The antibody Fv in this lesson covers a surface of helices and loops on an acyl-CoA thioester hydrolase from Pseudomonadota. At the start, VH sits mainly on a helix near the target's C terminus and the loop leading into it, while VL mostly covers the end of an earlier helix and the loop that follows.

Target sequence: MKPSADSRSDYFWFTQMSTKFQDNDIYGHLNNNIHSQFIDNAVNLFLHQEGGLNMADDPIIGLIVNSGCDYFKELGWPEHQNIDVGVRVNKIGRSSVQYAAALFAPGDDEAAAQGHFTHVWIDRESRAAVEIPPALRSAMESVLRKTE

Starting design: VH: EVQLLESGGGLVQPGGSLRLSCAASGFTFDRNLMSWVRQAPGKGLEWVSSISGITGITYYADSVKGRFTISRDNSKNTLYLQMNSLRAEDTAVYYCARTKYGGSGGLQAFYVWGQGTTVTVSS VL: QAVLTQPASLSASPGASASLTCTLRSGINVGSYFIYWYQQKPGSPPQYLLRYYSDSNKQQGSGVPSRFSGSKDASANAGILLISGLQSEDEADYYCMIPYSSTYVFGGGTKLTVL

This is the structural model for those sequences.
């Protein structure tokens, strides 16, 4: 069964991102790697703004262990100079978290692209899995998909 | 209106136990990280423990690990701190604090505080 | 070595400005951290004032006057709480805090006296 496009109501934190001429492929649409970059950037921005994530001095960091992305509609510069990116958490464990994010053209309720990836939180030095820090966990829980 | 009300403080001998409670109202308790922060007489603030809202993951300061247990009952909107093997240095006012997240402005750690409950550990 | 260091006391005149510092330990860069500030008046619990990461990423607590503001001094490796237009009711203890690893760390506090 192929996944269907999510709606804006499936996401609980939003940011706006700008596209650039250089983001287009030869067909005038965003390159597939740009969708993944927007998803990664939105999740990291969420963690920074809502969870207090810092990368330079924090002894505990998130390591990406898997990812995937689905595409439903074309996006491209200059037709979509700004896009909305919605973020949620699908699952959260002691040390791991799966994020989902989706790209929306302004005014559209259905996602043009959506993806997910999983962090495992590790000690920067030892590389051993550790529990998610409390500030980050609090942010992740605030956008957790409702209990099923 | 958001309110936090601590109770359960008192005088106890070293090695004794107390259980603190914090009754919460005016917000969605079950999704918020809740914390205990203490202040010894004439001293500064010291974080003691936190518990996440949904996953129930607990966090402790090194000074209390193995002696204190934080818990919550989301059906009663109540936060608890079980304090065992109490020492004189645990004498403090214990505050219940809420961390707010999401919405405009992002994470607000220890955004709302209760009035505190006093624990005195002396022989 | 303490993670956060604050001077024990500071005095300033009504109407002046006070600049309260929160210095991070060597090896911990202030530029990478959200700095939280709390006010505590005698006999009362602490109250959240604000947090500061950068001018584009900061948050003022509800009801906190705009004369309270946060900043950072990179050369001193310190977070700064600036209180302008000092009023007598600003006399209080002020604490900084950072989320650090799996903990929260408070500074020792600064007693501000308004003379």
């Amino acid at each position: 069964m192929k996944p269907s496009a999510d709606s804006r109501s499936d996401y609980f934190w939003f940011t706006q991102m700008s596209t650039k001429f250089q983001d287009n492929d030869i067909y005038g649409h965003l390159n597939n790697n740009i969708h993944s970059q927007f998803i990664d950037n939105a999740v990291n921005l969420f963690l920074h703004q809502e969870g207090g994530l810092n990368m330079a001095d924090d002894p505990i960091i998130g390591l990406i262990v898997n990812s995937g992305c689905d595409y439903f509609k074309e996006l491209g510069w200059p037709e979509h100079q700004n896009i909305d990116v919605g973020v949620r958490v699908n699952k959260i464990g002691r040390s791991s978290v799966q994020y989902a994010a989706a790209l929306f053209a302004p005014g559209d309720d259905e996602a043009a692209a959506q993806g997910h990836f999983t962090h495992v939180w590790i000690d920067r030095e030892s590389r051993a899995a550790v529990e998610i820090p409390p500030a980050l966990r609090s942010a992740m829980e605030s956008v957790l998909r409702k209990t099923e | 209106e958001v309110q936090l009300l601590e109770s359960g403080g008192g005088l106890v001998q070293p090695g004794g136990s107390l259980r603190l409670s914090c009754a919460a109202s005016g917000f969605t308790f079950d999704r918020n990280l809740m914390s205990w922060v203490r202040q010894a007489p004439g001293k500064g603030l010291e974080w003691v423990s936190s518990i996440s809202g949904i996953t129930g993951i607990t966090y402790y300061a090194d000074s209390v690990k193995g002696r204190f247990t934080i818990s919550r009952d989301n059906s009663k909107n109540t936060l608890y701190l079980q304090m065992n093997s109490l020492r004189a240095e645990d004498t403090a006012v214990y505050y219940c604090a809420r961390t707010k997240y999401g919405g405009s402005g992002g994470l607000q750690a220890f955004y709302v505080w209760g009035q505190g409950t006093t624990v005195t550990v002396s022989s | 070595q303490a993670v956060l260091t604050q001077p024990a006391s500071l005095s300033a005149s009504p109407g002046a400005s006070a600049s309260l510092t929160c210095t991070l330990r060597s090896g911990i860069n202030v530029g990478s951290y959200f700095i939280y500030w709390y006010q505590q008046k005698p006999g009362s619990p602490p109250q959240y004032l604000l947090r500061y990461y950068s001018d584009s990423n900061k948050q003022q607590g509800s009801g906190v006057p705009s004369r309270f503001s946060g900043s950072k001094d990179a050369s001193a490796n310190a977070g700064i709480l600036l209180i302008s237009g000092l009023q007598s009711e600003d006399e209080a203890d002020y604490y900084c805090m950072i989320p650090y690893s799996s903990t929260y760390v408070f500074g020792g506090g600064t007693k501000l006296t308004v003379l």

Every structure and binding effect here is a computational judgment from a predicted interface, not a measurement. Numbering is sequential along each chain. Binder residues are marked VH or VL, and unmarked residues belong to the target.

## Mutant 1: VL position 28

Q: Is predicted binding increased, decreased or unchanged by VL p.Ile28Leu?

A: Essentially unchanged. Isoleucine and leucine alike only graze target Asp57 from CDR-L1, so reshaping this hydrophobic side chain probably matters little to the interface. We keep the starting design.

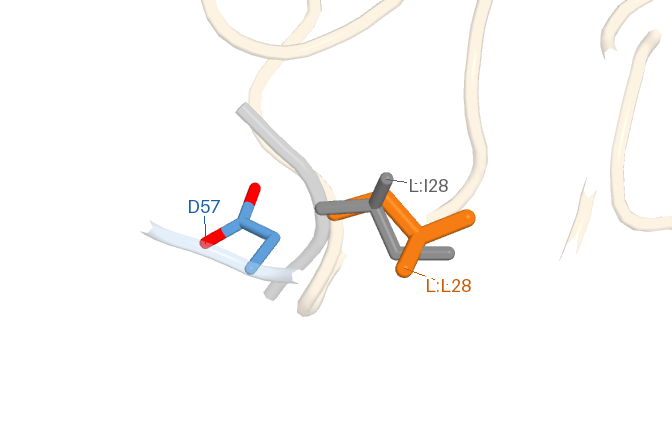
VL p.Ile28Leu beside target Asp57, with the old side chain in gray, the new one in orange and the target residue in blue. The close-ups each come from a single predicted structure, whose polar contacts are dashed; only those that persist from model to model count as bonds in the text.

## Mutant 2: VH position 55

Q: What does VH p.Thr55Gln do to modelled binding?

A: It impairs binding severely. In CDR-H2, the threonine hydrogen-bonds to target Arg137 and Glu141, and its backbone also bonds to Glu141. The mutant cannot be placed reliably on the target. Glutamine is polar too, but is probably too long for this compact network. Threonine stays.

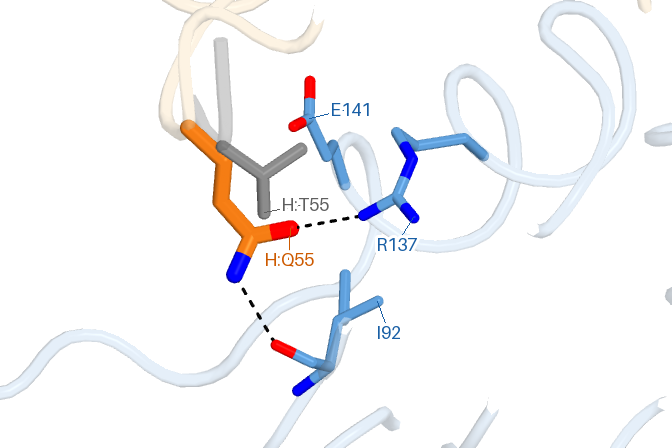
VH p.Thr55Gln with target Ile92, Arg137 and Glu141.

## Mutant 3: VH position 99

Q: Is binding preserved with VH p.Thr99Asn?

A: Preserved and improved, the prediction says. This CDR-H3 threonine hardly reaches target Ser138, whereas asparagine hydrogen-bonds to it. The amide's extra reach plausibly explains the gain, even though VH Leu107 stops resting on Gly51. This becomes the best design so far.

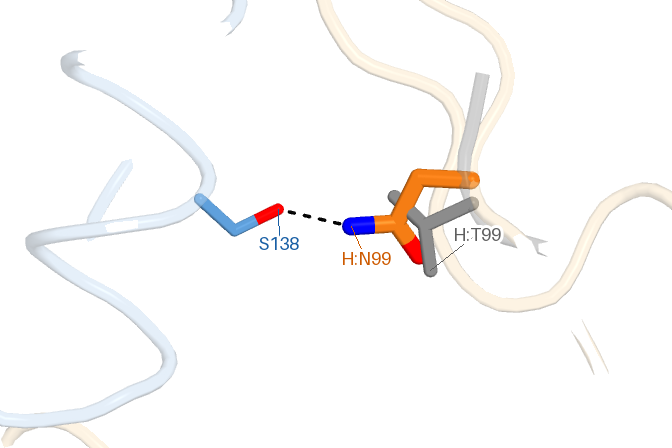
VH p.Thr99Asn near target Ser138, with the old binder laid onto the new pose.

## Mutant 4: VH position 33

Q: Is the VH p.Leu33Arg mutant expected to bind more tightly than the best design so far?

A: No; predicted binding is far weaker. The CDR-H1 leucine lies against target Ser138, and with arginine no dependable binding arrangement emerges. A long, charged side chain may be hard to accommodate so close to the helix. We retain leucine.

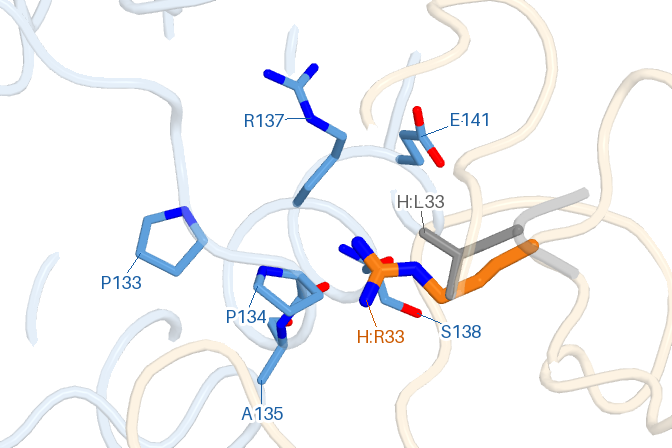
VH p.Leu33Arg laid onto the earlier design's pose, with target residues including Pro134, Arg137 and Ser138.

## Mutant 5: VH position 59

Q: Does VH p.Tyr59Arg make the modelled antibody bind more tightly?

A: No, much less tightly. This CDR-H2 tyrosine nestles against target Ile132, Pro133, Pro134 and Arg137, hydrogen-bonding to Arg137 and the Ile132 backbone. The mutant's pose is uncertain, but losing the ring and bringing a positive charge near Arg137 are both plausible costs. Tyrosine stays.

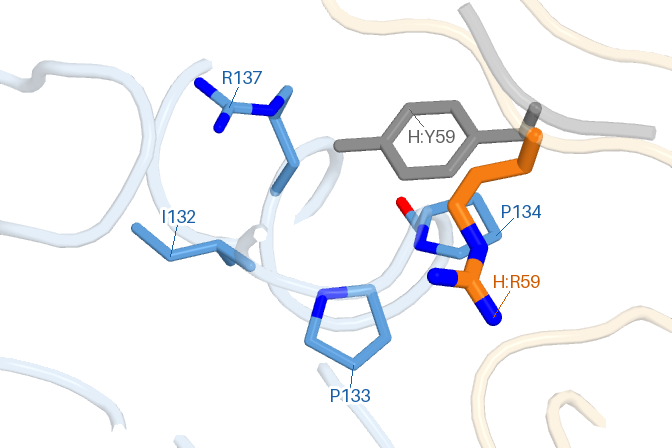
VH p.Tyr59Arg laid onto the earlier design's pose, with target Ile132, Pro133, Pro134 and Arg137.

## Mutant 6: VL position 99

Q: What happens to computed binding if we go with VL p.Pro99Leu?

A: It improves. The CDR-L3 proline only brushes target Glu50, Gly51, Gly52 and Ala135, while leucine settles against Ala135, a natural nonpolar partner. Elsewhere, VH Tyr101 gains packing and a hydrogen bond with Ser138, VH Leu107 gains a backbone-to-backbone bond with Gln49, and VH Ile57 loses its packing against Arg94. The benefit may therefore be partly indirect. We carry this mutation forward alongside VH p.Thr99Asn.

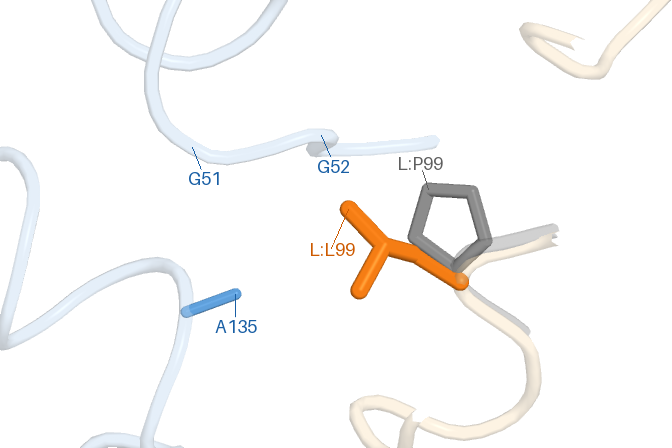
VL p.Pro99Leu near target Gly51, Gly52 and Ala135, with the old binder laid onto the new pose.

## Mutant 7: VL position 34

Q: How would you classify predicted binding after VL p.Phe34Tyr: increased, decreased or unchanged?

A: Decreased, and sharply. Either ring at this CDR-L1 position presses against target His48 and Gln49, although with tyrosine VL Asn57 loses its hydrogen bond to Gln49. The added hydroxyl may disturb its neighbours, but the contacts hardly explain so large a drop. Phenylalanine stays.

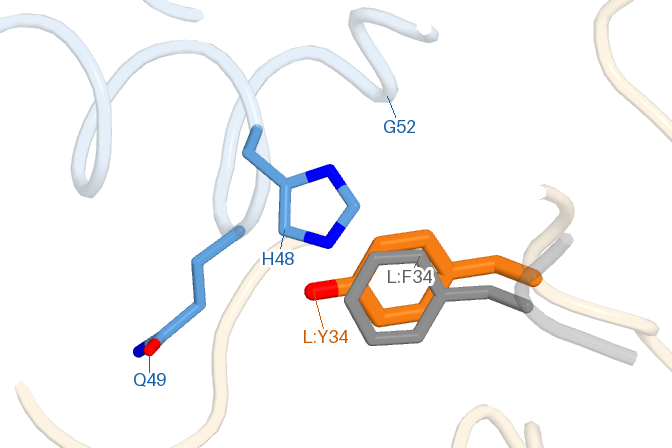
VL p.Phe34Tyr with target His48, Gln49 and Gly52.

## Mutant 8: VL position 34

Q: How does VL p.Phe34Pro affect binding?

A: It greatly impairs predicted binding. The packing against target His48 and Gln49 disappears, and proline finds no lasting contact. VH Tyr101 also comes away from Ala139. VL Ser102 gains a backbone bond with Ala135 and packing against Leu136, evidently without compensating. Taken with the tyrosine result, this suggests a preference for a plain, nonpolar ring, so we keep phenylalanine.

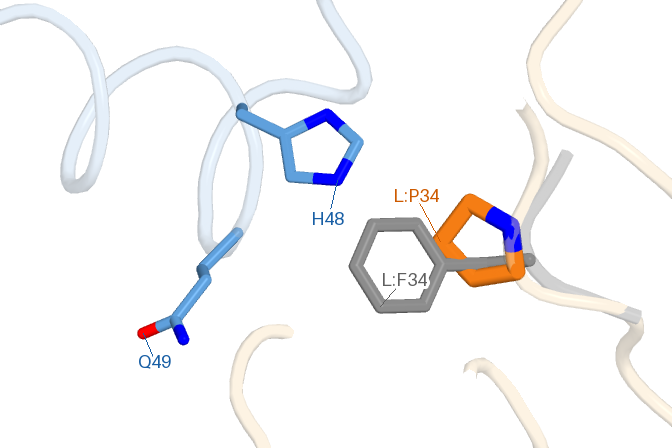
VL p.Phe34Pro with target His48 and Gln49.

## Mutant 9: VL position 51

Q: Is modelled binding preserved in the VL p.Arg51Thr mutant?

A: Yes, essentially preserved. This framework arginine hydrogen-bonds to the backbone of target Gln49, while threonine makes no consistent contact. Meanwhile, the backbones of VH Gly103 and VH Gly106 gain bonds to Trp13 and Glu50 respectively, and that of VH Leu107 loses one to Glu50. Gains and losses may cancel. The mutation is not carried forward.

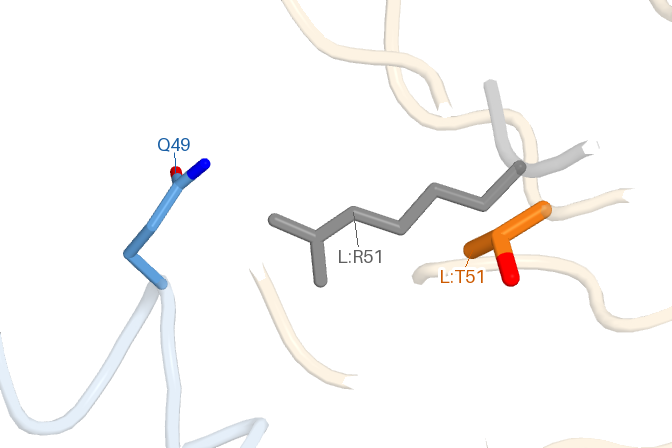
VL p.Arg51Thr beside target Gln49.

## Mutant 10: VL position 53

Q: Does the VL p.Tyr53Leu mutant hold the target more tightly than the best design so far?

A: No, computed binding is essentially unchanged. The CDR-L2 tyrosine leans on target His48, which leucine only skims. That ring contact apparently contributes little. The best design so far stands.

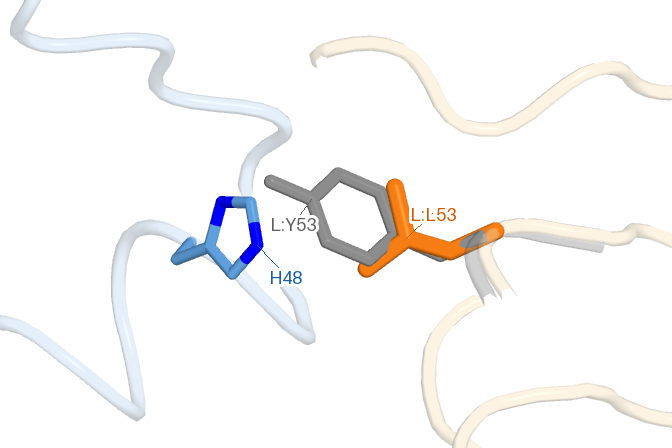
VL p.Tyr53Leu beside target His48.

## Mutant 11: VH position 107

Q: With VH p.Leu107Tyr, is the antibody predicted to bind more tightly?

A: No, less tightly. Both residues at this CDR-H3 position pack against target Glu50 and bond to it through their backbone, but tyrosine loses the backbone-to-backbone bond with Gln49. VH Tyr101 also loses its packing against Ala139. The bulkier ring may shift the loop, and we keep leucine.

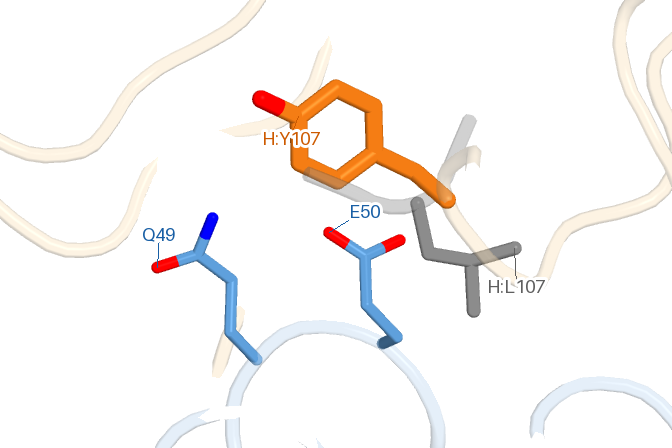
VH p.Leu107Tyr with target Gln49 and Glu50.

## Mutant 12: VL position 53

Q: What happens if we choose VL p.Tyr53Asn?

A: Nothing really; predicted binding is roughly unchanged. Tyrosine's packing against target His48 dwindles to a glancing contact, and VL Tyr33 loses a hydrogen bond to target Asp57. Again the ring seems dispensable, but asparagine offers no evident advantage and is not adopted.

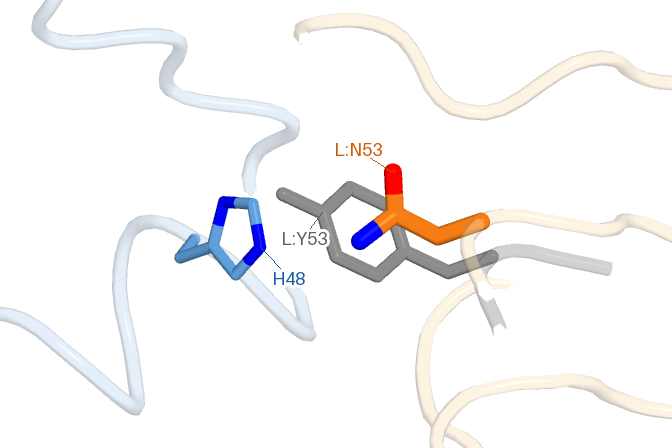
VL p.Tyr53Asn beside target His48.

## Mutant 13: VL position 57

Q: Does VL p.Asn57Asp leave computed binding increased, decreased or unchanged?

A: About unchanged. The CDR-L2 asparagine hydrogen-bonds to target Gln49, and aspartate bonds to both Gln49 and His48. VL Arg51 gains a bond to Gln49, and VL Phe34 trades packing against Gln49 for Gly52. However, hydrogen bonds from VH Arg31 to the Leu144 backbone and from VL Tyr33 to target Asp57 vanish, perhaps offsetting the local gain. Asparagine stays.

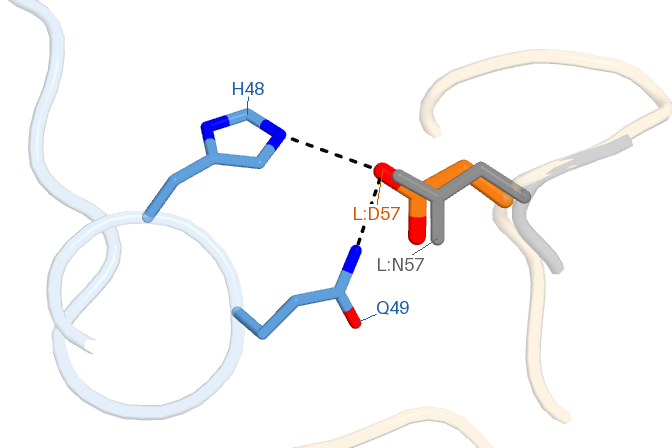
VL p.Asn57Asp with target His48 and Gln49.

## Mutant 14: VL position 53

Q: What does VL p.Tyr53Lys do to modelled binding?

A: It enhances binding. Lysine keeps the packing against target His48 and adds a hydrogen bond to it. Its long, flexible chain and terminal amine probably supply both reach and a polar partner, where the shorter leucine and asparagine made only faint contact. We keep this mutation.

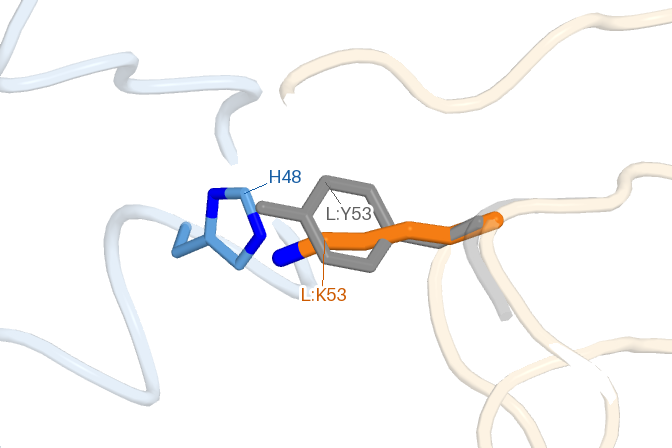
VL p.Tyr53Lys beside target His48.

## What this target wants

The best design overall is VH p.Thr99Asn + VL p.Pro99Leu + VL p.Tyr53Lys. It has a confidently modelled interface and is predicted to bind far better than the start.

Final design: VH: EVQLLESGGGLVQPGGSLRLSCAASGFTFDRNLMSWVRQAPGKGLEWVSSISGITGITYYADSVKGRFTISRDNSKNTLYLQMNSLRAEDTAVYYCARNKYGGSGGLQAFYVWGQGTTVTVSS VL: QAVLTQPASLSASPGASASLTCTLRSGINVGSYFIYWYQQKPGSPPQYLLRYKSDSNKQQGSGVPSRFSGSKDASANAGILLISGLQSEDEADYYCMILYSSTYVFGGGTKLTVL

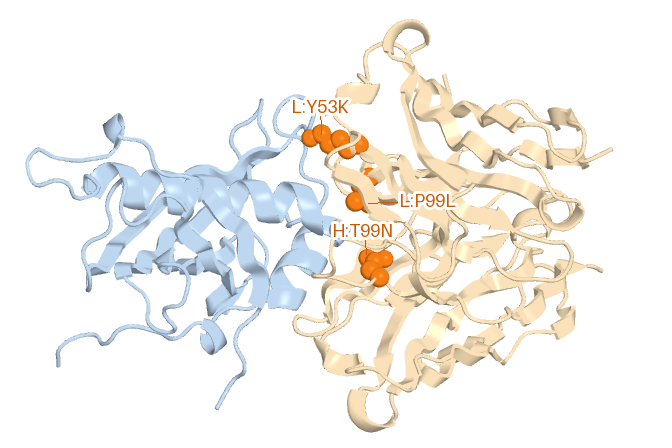
The whole final complex, with the target in pale blue, the binder in pale orange and the side chains that differ from the start as orange spheres.

Along target Ile132 to Glu141, the predictions favor a short hydroxyl side chain at VH Thr55, a hydrogen-bonding ring at VH Tyr59 and an amide at VH Asn99 that reaches Ser138. Nonpolar packing comes from VH Leu33 and VL Leu99.

Around target His48 to Glu50, they favor the plain ring of VL Phe34, the aliphatic VH Leu107 with its backbone bonds intact, and a long hydrogen-bond donor at VL Lys53. VL positions 51 and 57 each tolerate the one replacement tried.

The predictions argue against arginine at VH 33 or VH 59, glutamine at VH 55, tyrosine at VH 107, and tyrosine or proline at VL 34. They favor preserving these close contacts and improving positions that engage the target only lightly.